# Editing a minibinder against a Sphingobacteriaceae response regulator

The target was a response regulator from Sphingobacteriaceae, possibly a single domain of it.

Target sequence: MIDTNIEQQTICVIDDDKIQHFTIEKSIQMQGLTRNMICFENGEEAMTFFSTNTANASLLPDIIFLDINMPVVNGWQFLKQYELIKDQIKKEIKIYVVSSSINDSEIDQANSNIHVSGFLSKPLKPEKLREICTL

Starting minibinder: SPPDVDKLNGNQLVRLGKTIYDIAKRYGTIPKEDWNALERVAKRLKIEIKKTKSKKDLKSFKYHLKLFLEVLQ

Predicted complex (target, then binder):
Amino acid sequence: MIDTNIEQQTICVIDDDKIQHFTIEKSIQMQGLTRNMICFENGEEAMTFFSTNTANASLLPDIIFLDINMPVVNGWQFLKQYELIKDQIKKEIKIYVVSSSINDSEIDQANSNIHVSGFLSKPLKPEKLREICTL
Amino acid sequence: SPPDVDKLNGNQLVRLGKTIYDIAKRYGTIPKEDWNALERVAKRLKIEIKKTKSKKDLKSFKYHLKLFLEVLQ
């Protein structure tokens, strides 16, 4: 039997909105996507986790859903700090910026960041989540 | 882990209710008539938040959210 737990993808949600955490968790569960999930309520907690674990790729997520508007360390500040440690991380991590508003400035800023794989609007539709998780 | 319903504000409660409704509607996990009742309470609560708070409707809404969260776990 293949040990799928070693190859199972981990999704990270960085968002101060616990309802967003719940929504993504249930969408994964109800669609049978079988993913590990870790959640942070702000960018500071998330950055501490990544900074502490740069050498342990198996502990780091494969996909990040990053909210822009968070207290303490917002999504843009998170991306700036992430850039400083990215070269130490021994895996590809896809980062999707998530926003509840449609703002051309935010879209342009996300599209210009080399670490950002895409920009998504809230609420994150189950079909889009499945598409991202099965790439 | 499910949200703590007792720590959510009114806007968060309405969004949670809508999320639960959308999940149940898409996957058919709760009878339609029960969701119609929850939707009616959520609409009334949204109106009450706009004008003034109704503590009775809020308490009833929280109770139903807790019941439906148990079903989804």

All structures and outcomes below were predicted by computation, and none was tested in an experiment.

## I20K and T29N

The first variant edited binder I20, in helix 1, and T29, in a loop. Neither had assignable contacts, because the starting design, the initial baseline, could not be placed reliably on the target. When I20K and T29N were introduced, the predicted complex was weaker. Its placement was also uncertain, so no contacts explained the loss.

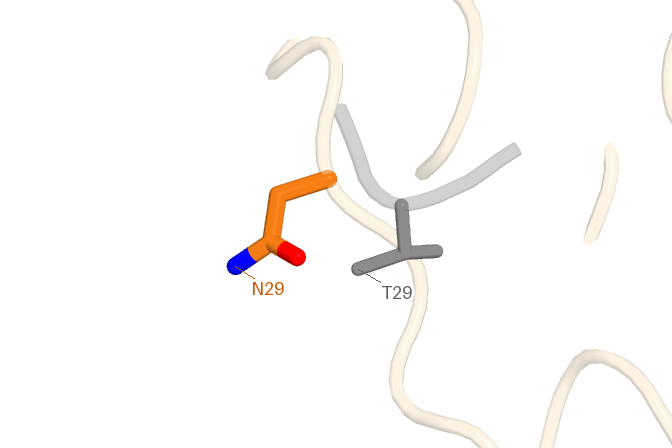
Binder edit T29N, old side chain gray and new orange, with no target residue (blue in other close-ups) near enough to draw. Dashes in these pictures mark polar contacts in a single prediction; the text counts only contacts that most of the models share.

## L8Q and L72M

Binder L8, in a loop, became polar glutamine, and L72, in helix 3, became methionine. Their original contacts were likewise unknown. The substitutions reduced predicted affinity. Again, no dependable binding geometry emerged to suggest why.

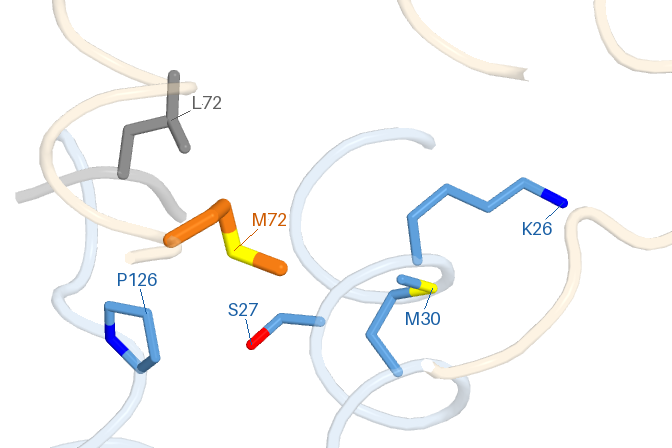
Binder edit L72M with target K26, S27, M30 and P126.

## L8K and R15P

Binder L8 became lysine and helix 1 residue R15 became proline, both without known partners on the target. This binder was a weaker predicted hit than the baseline and had no settled position. Proline may have disturbed the helix, but its effect could not be separated from that of L8K.

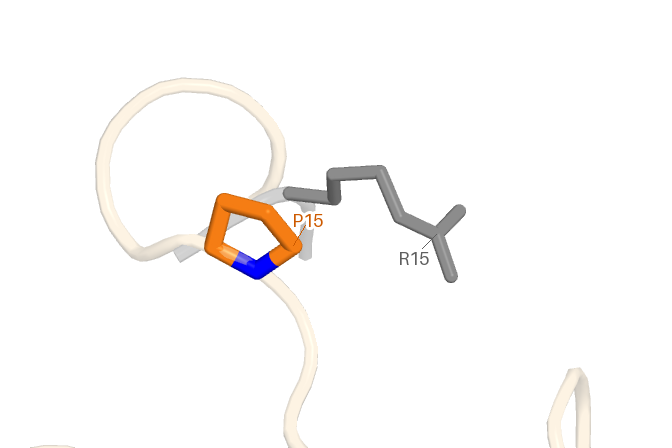
Binder edit R15P, with no target residue near enough to draw.

## T19V and E70R

Still on the unplaced starting design, T19V exchanged a hydroxyl for a methyl in helix 1, and E70R reversed a charge in helix 3. The variant's predicted binding was judged better, and it became the baseline.

The binder now had a defined position, with V19 against target F22 and T23, while R70 made no consistent contact. Valine resembles threonine in shape but is easier to bury, which plausibly suited the aromatic ring of target F22. A contribution from E70R remained possible.

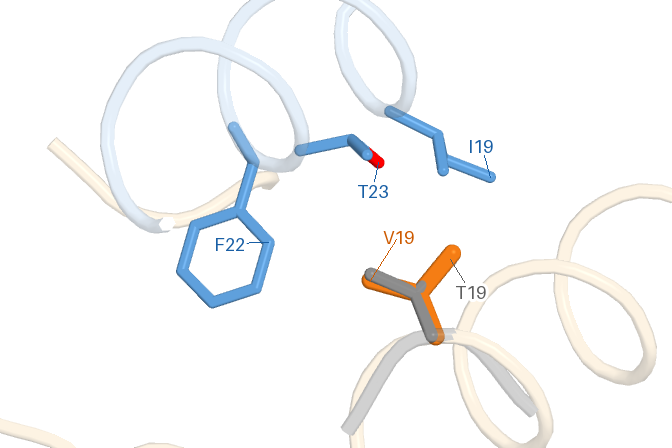
Binder edit T19V with target I19, F22 and T23.

## L8V and L16R

Binder L8, which grazed target I19, became valine. L16, which lay against target I19 and F22 from helix 1, became arginine. Predicted engagement of the target waned sharply, and the variant could no longer be placed reliably. Putting a charge against these hydrophobic side chains was the likelier cause, although L8V was not tried alone.

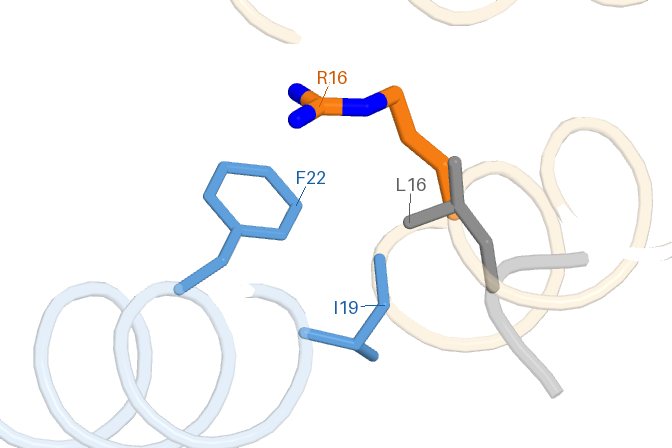
Binder edit L16R with target I19 and F22.

## V19Q and T29F

These edits replaced binder V19, which rested on target F22 and T23, and loop residue T29, which touched target M30. They yielded a binder predicted to grip less firmly than the baseline, with no clear binding geometry. Glutamine's longer, polar side chain probably fitted valine's site poorly, though the bulk of F29 could also have interfered.

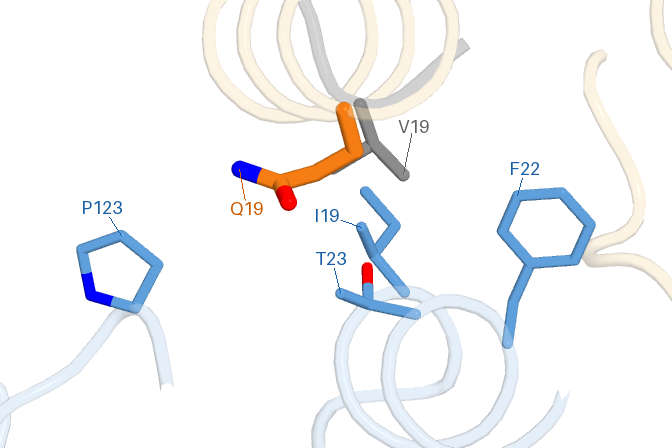
Binder edit V19Q with target I19, F22, T23 and P123.

## I23V

Binder I23, in helix 1, leaned on target K26. When I23V was introduced, the modelled complex was weaker. V23 contacted target M30 instead. Lysine offers a hydrocarbon stretch below its charged tip, and isoleucine's extra carbon may have been needed to reach it.

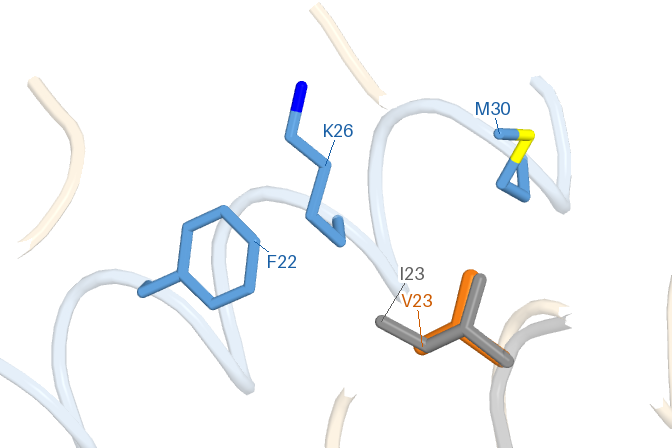
Binder edit I23V with target F22, K26 and M30.

## Q12E and V19A

In helix 1, binder Q12, which touched target I19, became glutamate, and V19, on target F22 and T23, shrank to alanine. The substitutions lowered predicted affinity.

E12 still met target I19, and binder I20 gained contact with target F22, but A19 only brushed target I19 and T23. Alanine was probably too small to fill valine's space. The new charge beside target I19 may have added to the cost.

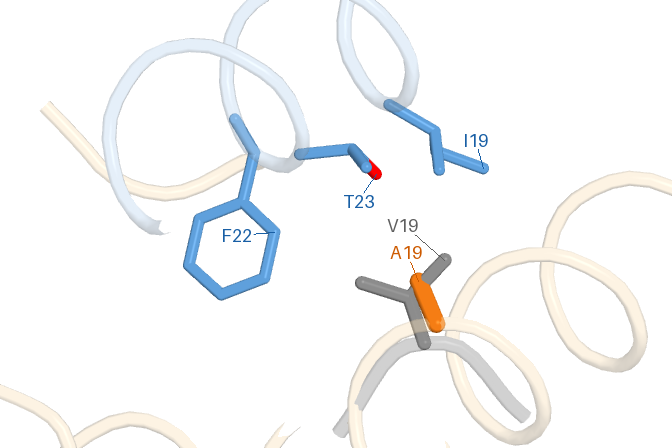
Binder edit V19A with target I19, F22 and T23.

## R26Q and Y27V

These edits replaced neighbours in helix 1: binder R26, which lay against target P126 and formed a salt bridge with target E127, and Y27, which touched target M30. The edited binder was a weaker predicted hit than the baseline and lacked a reliable placement. Neutral glutamine cannot form a salt bridge, and valine offers less surface than tyrosine, so either edit could have been responsible.

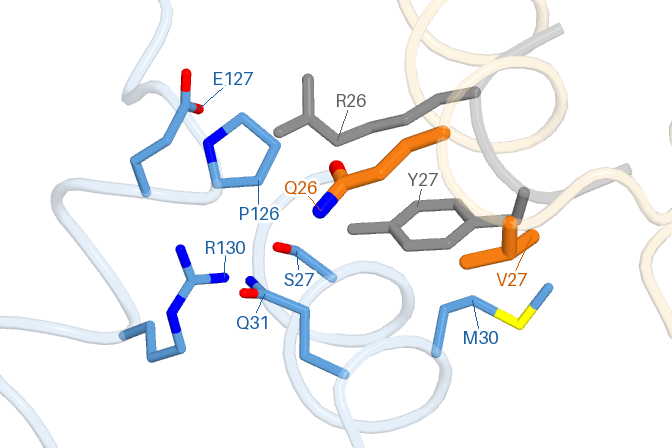
Binder edits R26Q and Y27V with target residues including M30, P126 and E127.

## L8E and I23V

Binder L8, lightly touching target I19, became glutamate, while I23, on target K26, again became valine. Against the baseline, predicted binding was judged far worse, and the binder's position became uncertain. Since I23V alone had cost less, L8E appeared to add harm, perhaps by bringing a charge near hydrophobic target I19.

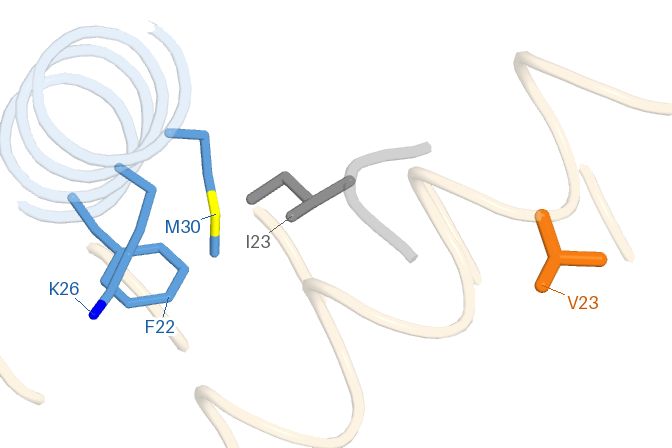
Binder edit I23V, overlaid on the baseline's pose, with target F22, K26 and M30.

## L16E and R26M

Binder L16, on target I19 and F22, became glutamate, and R26, the partner of target P126 and E127, became methionine. Predicted engagement fell steeply, leaving no trustworthy contacts to inspect.

Both charges tried at binder position 16 had now accompanied large losses, consistent with a need for a hydrophobic residue. Each came with another edit, however, and R26M also removed the charge needed for the salt bridge.

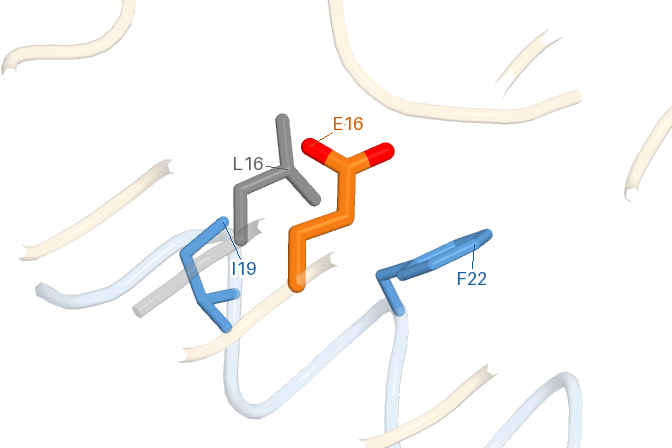
Binder edit L16E with target I19 and F22.

## L69M

Binder L69 reached target F22 from helix 3. L69M yielded a binder expected to grip about as firmly as the baseline, and the edit was not kept. M69 made the same contact, suggesting that either of these similarly sized hydrophobic side chains would serve.

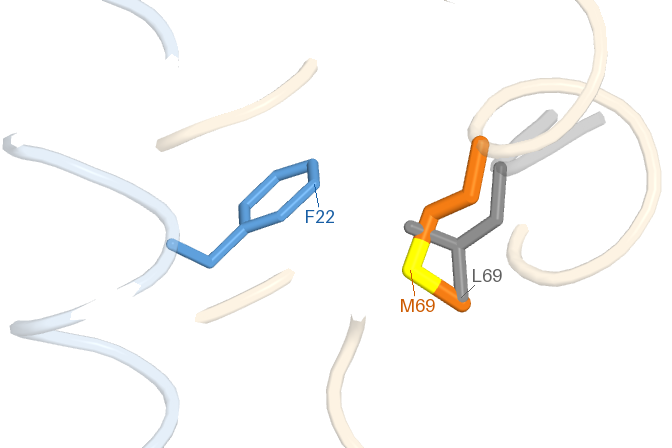
Binder edit L69M with target F22.

## P2R and V19T

Binder P2, a loop residue against target F22, became arginine, and V19, on target F22 and T23, reverted to threonine. With these edits, the predicted complex was weaker and lost its defined geometry. This fitted the idea that a hydroxyl was unwelcome at binder position 19, though losing proline's contact with the aromatic ring could also have mattered.

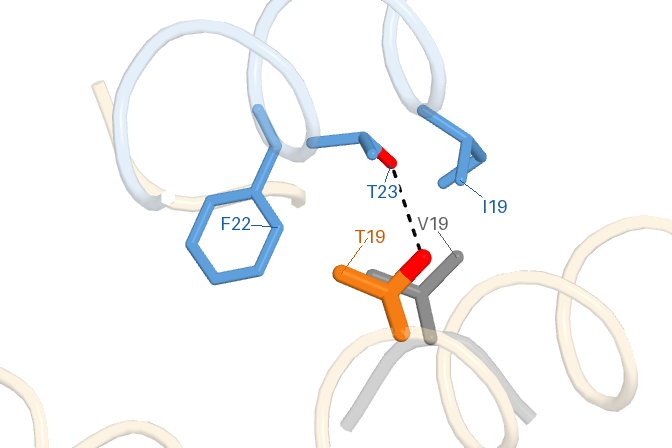
Binder edit V19T with target I19, F22 and T23.

## L16F and E39K

Binder L16, on target I19 and F22, became phenylalanine. E39, in helix 2 and without a consistent target contact, became lysine. The substitutions greatly enhanced predicted affinity, and both entered the baseline.

F16 kept leucine's partners, while K39 found no steady one. Elsewhere, binder I20 and D34 gained contact with target F22, and binder E33 formed a salt bridge with target K26. Binder P3, T29 and L69 lost their contacts with target I19, M30 and F22, respectively. The larger aromatic side chain may have covered the hydrophobic patch better and shifted how the binder sat, but an indirect effect of E39K could not be excluded.

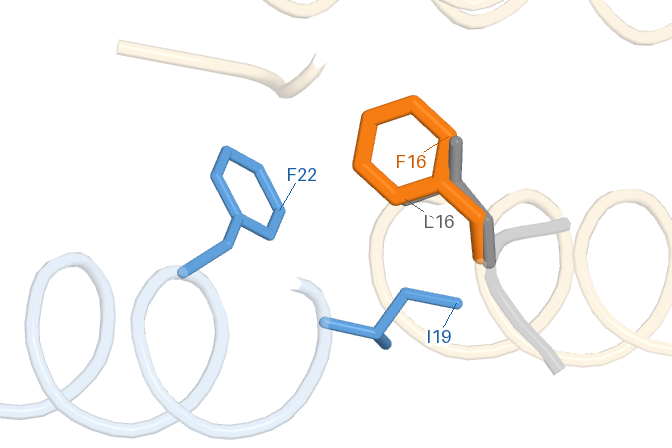
Binder edit L16F with target I19 and F22.

## Q12W

Binder Q12, still against target I19, became tryptophan. The result was a predicted hit comparable to the baseline, so Q12 stayed. W12 touched target D17 as well as I19, and binder P31 reached target M30. The added contacts brought no clear benefit, a reminder that touching more of a target need not improve a design.

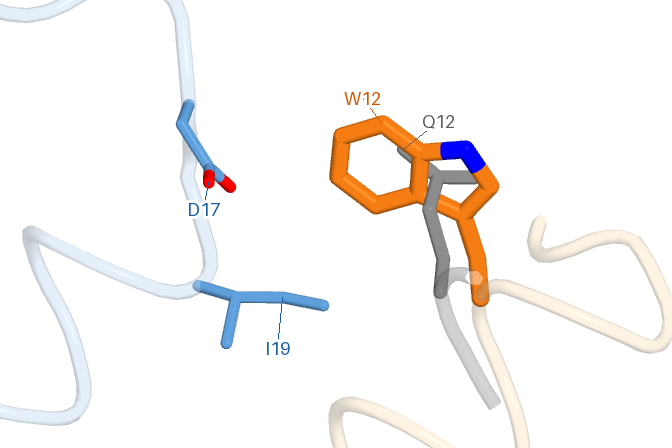
Binder edit Q12W with target D17 and I19.

## S54K

Binder S54, a loop residue with no consistent target contact, became lysine. The variant's computed binding was judged better than the baseline's, and the edit was kept.

K54 had no steady partner either. Binder P3 regained target I19 and binder P31 met target M30, while binder D34 left target F22. The effect was presumably indirect, and these contacts did not reveal its mechanism.

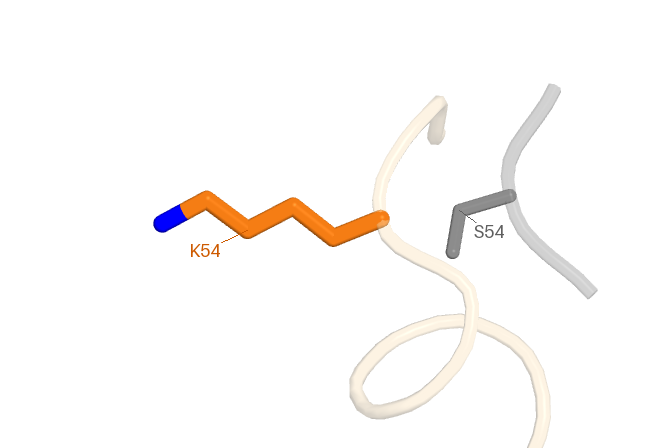
Binder edit S54K, with no target residue near enough to draw.

## The final design and what the target favored

The best design carried L16F, T19V, E39K, S54K and E70R. It had a confidently modelled interface and far better predicted binding than the start.

Final sequence: SPPDVDKLNGNQLVRFGKVIYDIAKRYGTIPKEDWNALKRVAKRLKIEIKKTKKKKDLKSFKYHLKLFLRVLQ

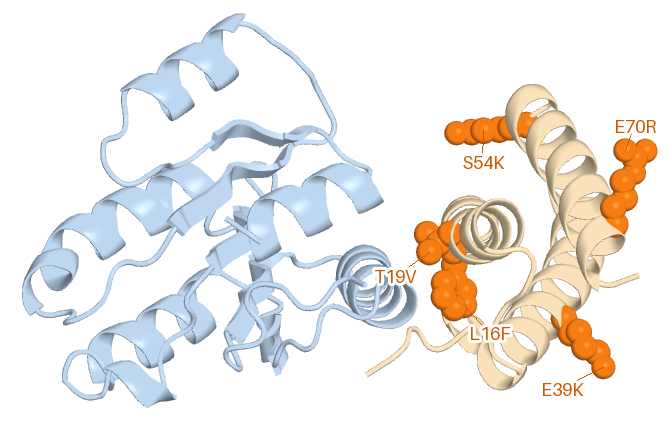
The final complex, with the target pale blue, the binder pale orange and side chains differing from the start as orange spheres.

The predictions favored a hydrophobic face on binder helix 1, with aromatic F16 against target I19 and F22, and compact V19 against target F22 and T23. Binder I20 also met target F22, while I23, preferred over valine, spanned target K26 and M30. Binder P2, P3 and Q12 added packing around target I19 and F22, as Y27 and P31 did at target M30.

Complementary charges bordered this face: binder R15 paired with target D17, binder R26 with target E127, and binder E33 and D34 with target K26. None of these pairs was tested in isolation. Away from the interface, lysine was favored over serine at binder position 54.

The predictions argued against shortening binder I23. Less directly, because the edits came in pairs, they disfavored charge at binder positions 8 and 16, polar or undersized residues at 19, and giving up R26 and Y27.